# Fitting a nanobody to a Burkholderia PDZ protein

How does a binder grip a surface where charged and oily side chains sit side by side? Covering hydrophobic groups is usually favorable, but covering a charge strips away its water, a cost that a polar partner must repay. This site on a PDZ domain-containing protein from Burkholderia poses both demands at once.

Target sequence: VVPAATATRAAPAMHTAAAPVGTATATRTAARPPQHGDRLGLTMHPLTDDERRSTGLPVGMMVDAVRGPAARAGIEPGDVVLELNETLLESPADVPALEANGGDVIAVLIQRNHARRFVSVRVR

Starting nanobody: QLQLVESGGGLVQAGGSLRLSCTASGSVRYHGWFRQGPGKEREFVAVINVRGGSTRYVDSVKGRFTISRDNAKNTLYLQMNSLKSEDTAVYYCAADDGSGLFFPYWGKGTRVTVSS

Co-folded model of the target and the binder:
């Protein structure tokens, strides 16, 4: 039996526009109860099913808006944050604990345009 | 070129347990499980970051499934407890080498059938 290994790549219909470009205004209602989560300056939502398909990422946080430290570090709406200091994110609620353990600079792993890169965000 | 070989699928009664394994032939940054049930799209189940061991799960399996890895054997496991009929699917091992590509490497899948 011959495996069809060449057919296991990303599905050919990877079209979904996962993130609205430049429209991260959904941050108005701060549904963020965190004591710590604002130091990075990121407003994010967990990837939707459509976003997981379009990005190929099983987890991660889609950036809706940036300000302060994250903006200064070059993070943009539409980026997907995968990790803070090598720890995978599951929800915005994870961020306060990861910031508390990270010191003055947090290594943020993002995916942008199907490429991954680390961004150092100085929170102090 | 990364190869992934799954094993451990089978027929199990609801409420039962099953453990899946997946051995990778090369370097892996993220190692995970996806599944495709009858008439459904493939969906994420669980992932582990090999470098640090953090894990994430789809909500429907939290508390019932546990992902783990033996780094020396380059082998991924999925312990599935309290199985339900909706867990019936072909389970695929998938891997990502961290280069920015989508999960490009997939195993052939192993079938899990949960009967009542």
């Amino acid at each position: 039996v011959v495996p069809a290994a060449t057919a296991t790549r990303a599905a050919p219909a990877m079209h979904t526009a996962a993130a609205p470009v430049g429209t991260a205004t959904a941050t108005r209602t701060a549904a963020r109860p965190p004591q710590h989560g604002d130091r990075l300056g990121l407003t994010m939502h967990p990837l939707t099913d459509d976003e997981r398909r379009s990005t190929g990422l099983p987890v991660g946080m889609m950036v809706d808006a940036v300000r302060g430290p994250a903006a200064r570090a070059g993070i943009e709406p539409g980026d997907v944050v995968l990790e803070l200091n090598e720890t995978l994110l599951e929800s915005p609620a994870d961020v306060p604990a990861l910031e508390a353990n990270g010191g003055d600079v947090i290594a943020v792993l993002i995916q942008r345009n199907h490429a991954r890169r680390f961004v150092s965000v100085r929170v102090r | 070129q990364l190869q992934l070989v799954e094993s451990g699928g089978g027929l199990v009664q609801a409420g039962g347990s099953l453990r899946l394994s997946c051995t990778a032939s090369g370097s892996v940054r993220y190692h995970g499980w996806f599944r495709q049930g009858p008439g459904k799209e493939r969906e994420f189940v669980a992932v582990i970051n090999v470098r640090g061991g953090s894990t994430r799960y789809v909500d429907s399996v939290k508390g019932r499934f546990t992902i783990s890895r033996d780094n020396a054997k380059n082998t991924l496991y999925l312990q599935m407890n309290s199985l339900k009929s909706e867990d019936t699917a072909v389970y695929y091992c998938a891997a990502d080498d961290g280069s920015g590509l989508f999960f490009p490497y997939w195993g052939k899948g192993t079938r899990v059938t949960v009967s009542s």

All structures and effects described here come from computational assessment of the interface, and none from experiment. Residues are numbered sequentially along each chain, without an antibody numbering scheme. Each mutant makes one edit to the running best, initially the starting nanobody.

## P104D

What happens when proline at the end of the binder's third binding loop, CDR3, becomes aspartate? The predicted effect is positive, and P104D is carried forward. Neither residue holds a steady contact with the target, so direct contacts do not explain the gain. The binder does shift position, perhaps because removing proline frees the backbone.

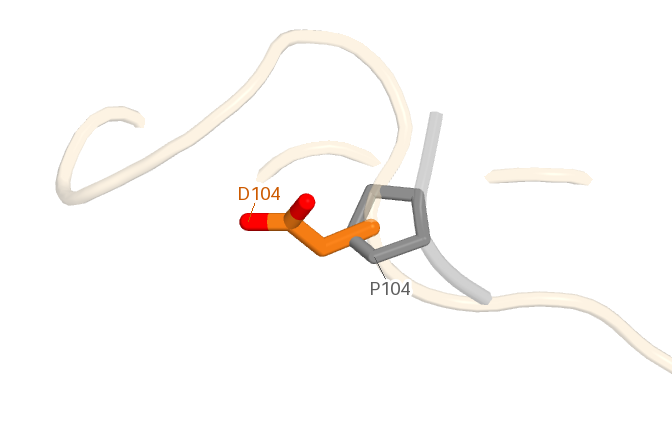
P104D has no target residue near enough to draw; close-ups show the old side chain in gray, the new one in orange and any target residues in blue. The close-ups each come from a single predicted structure, whose polar contacts are dashed; the text goes by what most predictions agree on, which may be fewer bonds.

## F102S

Can a small, polar serine replace phenylalanine in CDR3? The edit is predicted to be strongly deleterious and is set aside. F102 rests against the target's L57, P58 and R116, whereas the mutant has no reliable placement. This version of the binder may depend on that packing to stay seated.

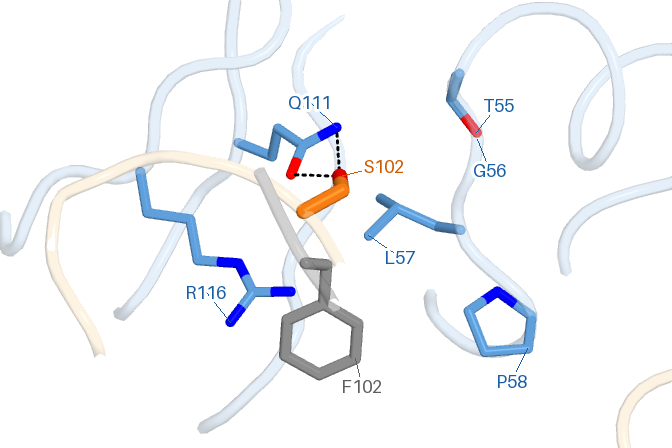
F102S with target residues T55, G56, L57, P58, Q111 and R116.

## R56Y

How does tyrosine fare in place of the arginine just past CDR2? It underperforms badly in silico. R56 lies against the target's L88 and E90, hydrogen-bonds to the L88 backbone and forms a salt bridge with D94. The mutant finds no convincing binding mode, plausibly because a rigid, neutral ring lacks arginine's flexible reach and charge.

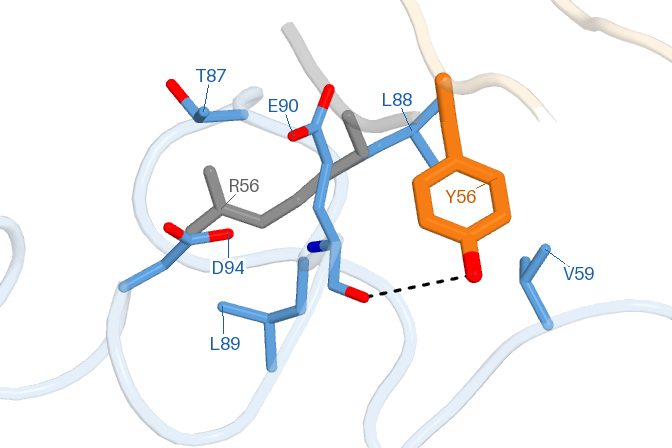
R56Y beside target residues including L88, E90 and D94.

## D96Q

What if the aspartate early in CDR3 becomes glutamine? The modelled interaction gets much weaker. D96 forms a salt bridge with the target's R116, and with Q96 the binder's placement becomes uncertain. An amide can hydrogen-bond, but it cannot balance arginine's charge.

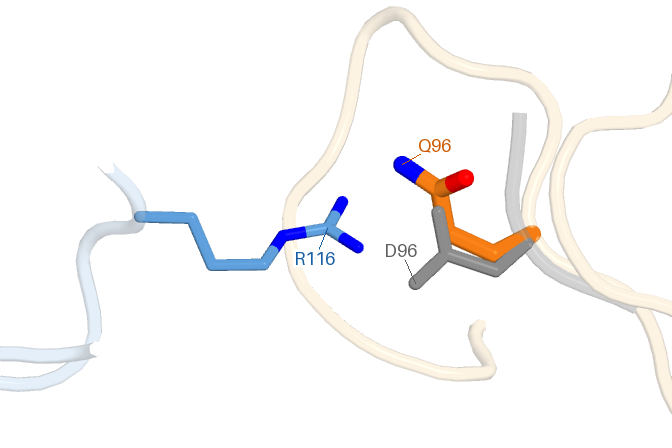
D96Q near target R116, with the mutant laid onto the earlier pose.

## F103R

Does arginine suit position 103 of CDR3? The predicted effect is strongly negative. F103 sits against the target's P58, a common pairing of aromatic and proline rings, while the mutant cannot be placed with confidence. A charged side chain is probably a poor cover for this nonpolar spot.

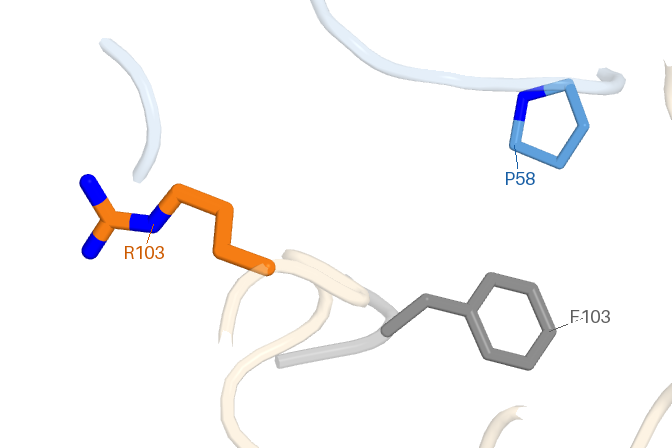
F103R near target P58, with the mutant laid onto the earlier pose.

## R56H

Can histidine stand in for the binder's R56? This edit is predicted to diminish binding sharply. No dependable complex emerges to replace arginine's contacts with the target's L88, E90 and D94. Histidine can donate hydrogen bonds, but it is shorter and mostly uncharged, which may suit this acidic stretch poorly.

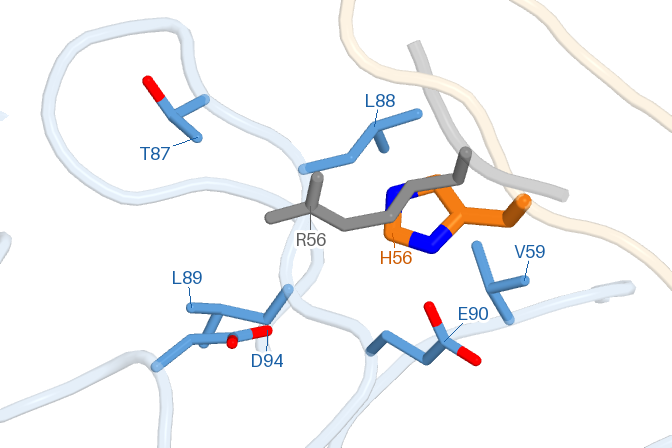
R56H beside target residues including L88, E90 and D94.

## D96H

What does histidine do at binder position 96? The mutant underperforms the running best by a wide margin in silico. It gives up the salt bridge to the target's R116 and has no well-defined pose. Together with D96Q, this suggests that polarity alone cannot replace a short, negatively charged side chain here.

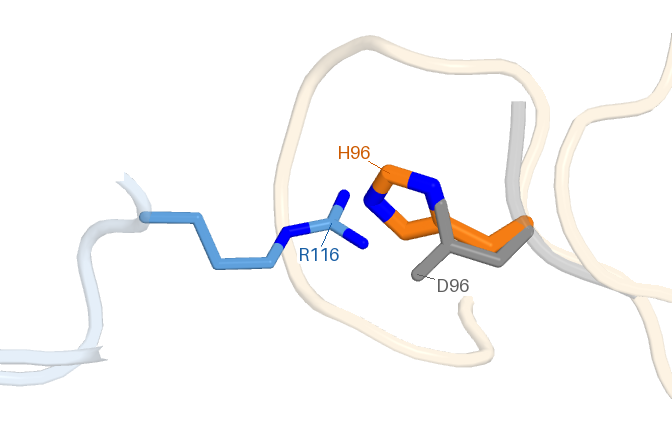
D96H near target R116, with the mutant laid onto the earlier pose.

## R29F

What comes of trading arginine for phenylalanine in CDR1? The edit is predicted to boost binding greatly, and R29F joins P104D in the running best. R29 forms a salt bridge with the target's E83, whereas F29 settles against L109 and F118, hydrophobic residues on the target's strands. Burying that patch likely pays more than the ion pair does.

The binder also repositions. Its Y30 now meets the target's R116 and its S54 meets L88, while the backbone of its G100 loses a hydrogen bond to R116.

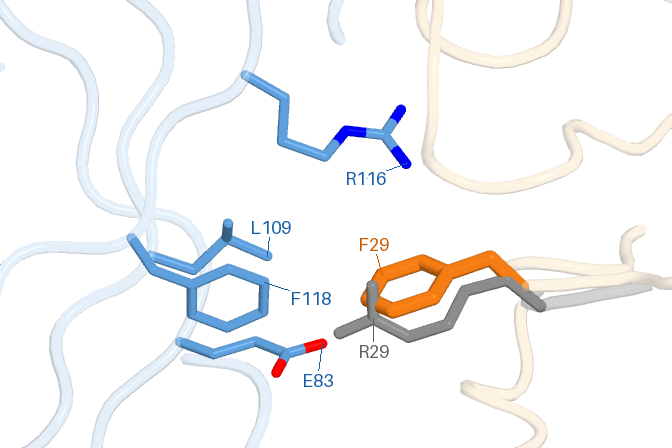
R29F with target residues E83, L109, R116 and F118.

## N49D

How does the design respond when asparagine in CDR2 becomes aspartate? The modelled interaction gets far weaker. N49 hydrogen-bonds to the target's E83 and to the backbone of E86, but the mutant yields no trustworthy pose. Aspartate keeps the shape while replacing a hydrogen-bond donor with a negative charge, probably an unwelcome one among these glutamates.

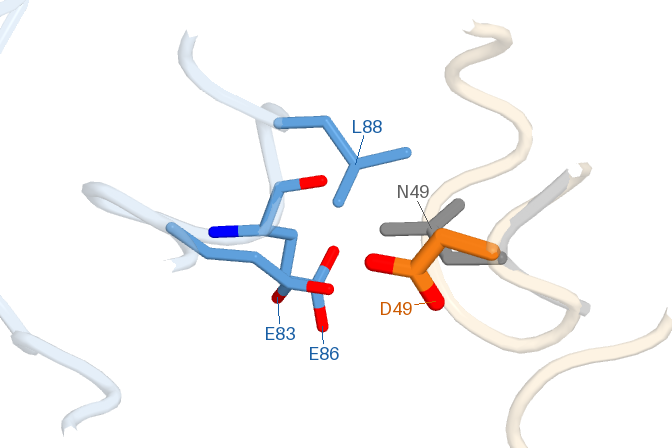
N49D near target E83, E86 and L88, with the mutant laid onto the earlier pose.

## V47W

What if valine at the base of CDR2 grows into tryptophan? The predicted effect is heavily negative. V47 only grazes the target's L88, while W47 presses against P58, V59 and L88, and the binder moves. More contact need not mean a better fit: the bulky ring may push the rest of the interface out of position.

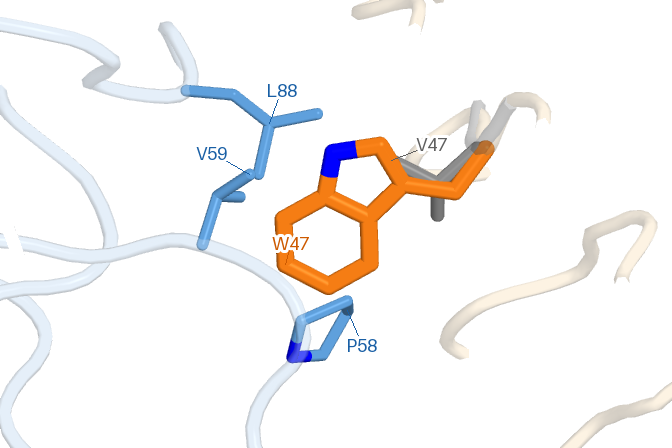
V47W with target P58, V59 and L88, with the old binder laid onto the new pose.

## G52D

Does aspartate suit the place of glycine in the CDR2 turn? It is predicted to be highly deleterious. G52 just brushes the target's E86, and the mutant has no settled binding mode. Repulsion from E86 could be responsible, as could the loss of glycine's backbone freedom.

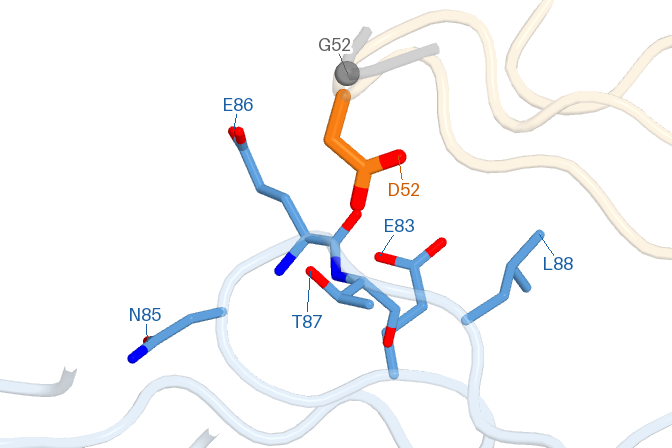
G52D near target residues including E83 and E86, with the mutant laid onto the earlier pose.

## F29L

Can leucine do the job of the binder's F29? The mutant underperforms severely in silico. Contact with the target's L109 and F118 disappears, and L29 finds no lasting partner. As the pose changes, the binder's Y30 and S54 lose their packing against R116 and L88, respectively, and its G100 regains the backbone hydrogen bond to R116. Hydrophobicity alone seems insufficient without the ring's reach and flat face.

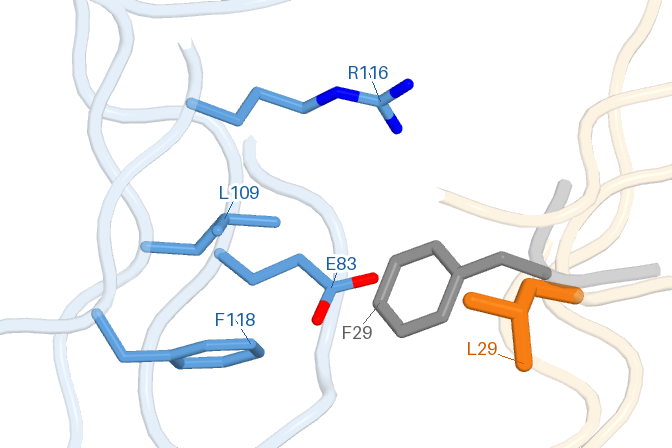
F29L with target residues E83, L109, R116 and F118.

## F29D

What about aspartate at the same CDR1 position? The predicted effect is negative. D29 leaves the target's L109 and F118 without gaining a steady contact of its own, and the shifted binder again bonds to R116 through its G100 backbone. Losing the ring is the likely cause, though the penalty is smaller than with leucine.

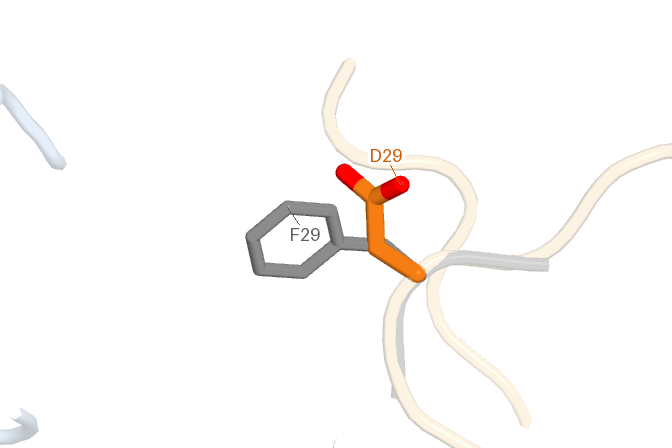
F29D, with the old binder laid onto the new pose and no target residue near enough to draw.

## Y30N

Can asparagine replace the neighboring tyrosine in CDR1? The edit is predicted to diminish binding greatly. Y30 hydrogen-bonds to the target's E83 and nestles among E83, L88 and R116, while the mutant cannot be positioned reliably. Asparagine offers a polar group, but is probably too small to bond and fill this space at once.

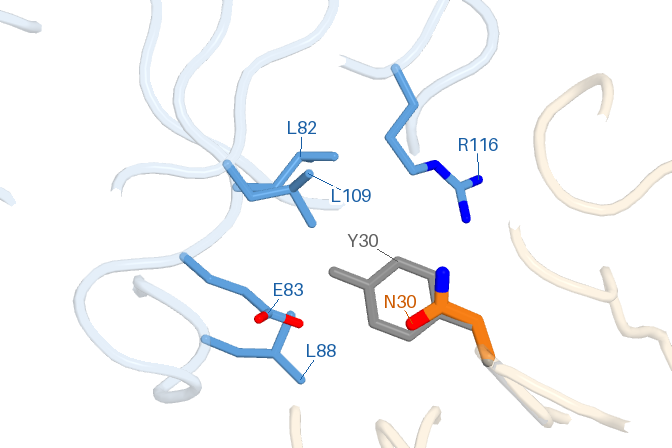
Y30N near target residues including E83, L88 and R116, with the mutant laid onto the earlier pose.

## R56W

How does tryptophan perform at binder position 56? The modelled interaction gets much weaker. In the current running best, R56 lies along the target's L88, L89 and E90, whereas W56 touches V59 and E90.

The binder shifts, gaining a salt bridge from its D104 to the target's R9 and a backbone hydrogen bond from its W106 to T8, while its F34 leaves P58. All three ring replacements at position 56 fare poorly, suggesting a preference for arginine's flexible, positively charged side chain.

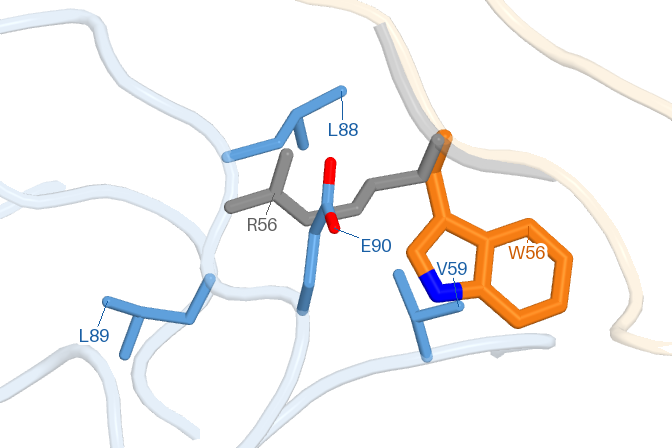
R56W with target V59, L88, L89 and E90, with the old binder laid onto the new pose.

## F29E

What does glutamate, longer than aspartate, bring to binder position 29? It is predicted to be strongly deleterious. E29 makes no persistent contact in place of the ring's packing against the target's L109 and F118. The pose moves, and the target's R116 loses the binder's Y30 while regaining the G100 backbone. The contacts do not clearly explain why aspartate costs less than either glutamate or leucine.

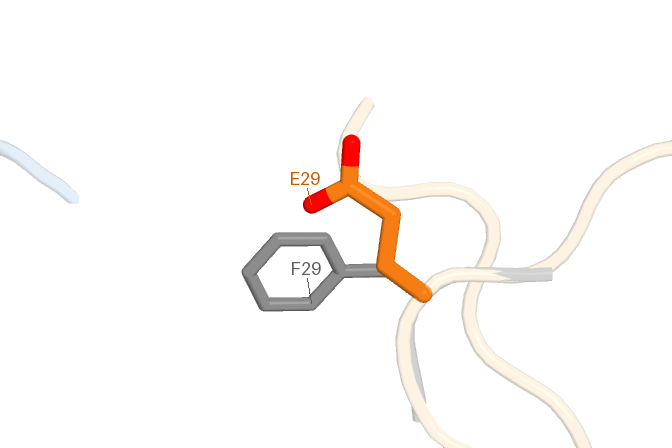
F29E, with the old binder laid onto the new pose and no target residue near enough to draw.

## F102S with F29 in place

How does serine at CDR3 position 102 fare in the present running best? The mutant outperforms it in silico, and the edit is kept. F102 lies against the target's L57, P58 and R116. In a shifted pose, S102 tucks against G56 and L57 and hydrogen-bonds to Q111, R116 and the T55 backbone. The binder's G100 gains a backbone hydrogen bond to Q111, while its R51 loses packing against E86.

The same edit is strongly unfavorable earlier, and the two backgrounds differ only by R29F. One plausible reading is that F29 anchors the binder well enough for CDR3 to exchange a ring for close polar contacts.

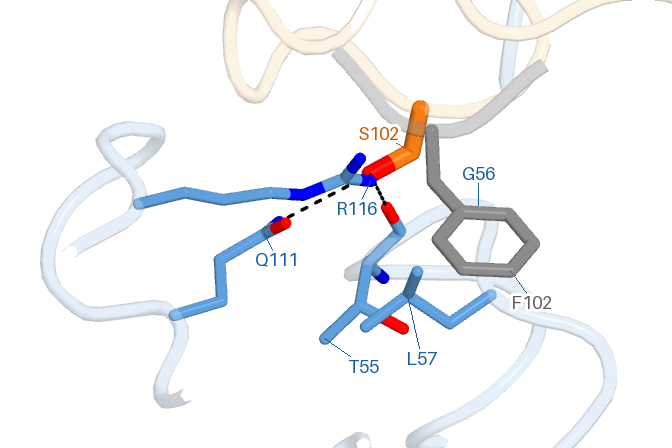
F102S with target T55, G56, L57, Q111 and R116, with the old binder laid onto the new pose.

## R29F, F102S and P104D together

The best design overall carries these three edits. It far outperforms the start in silico, and its interface is predicted with confidence. In this complex the binder's D104 forms a salt bridge with the target's R9, and its F29 keeps contact with L109.

Final sequence: QLQLVESGGGLVQAGGSLRLSCTASGSVFYHGWFRQGPGKEREFVAVINVRGGSTRYVDSVKGRFTISRDNAKNTLYLQMNSLKSEDTAVYYCAADDGSGLSFDYWGKGTRVTVSS

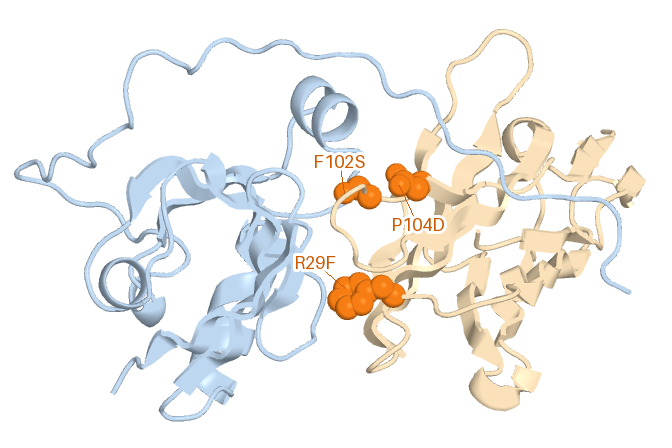
The whole final complex, with the target in pale blue, the binder in pale orange and side chains that differ from the start as orange spheres.

## What this target wants from a binder

The predictions favor aromatic rings on the target's nonpolar spots: binder F29 against L109, Y30 against L88, and F103 against P58, alongside F34 and F44. Around the target's acidic E83, E86, E90 and D94, they favor hydrogen-bond donors and positive charges, notably the binder's Y30, N49 and R56. The target's R116 is best matched by aspartate at binder position 96. Aspartate is also preferred to proline at 104, and serine to phenylalanine at 102, the latter only with F29 present.

The predictions argue against acids at binder positions 49 and 52, tryptophan at 47, rings at 56, a neutral side chain at 96, and giving up the aromatic residues at 29, 30 or 103.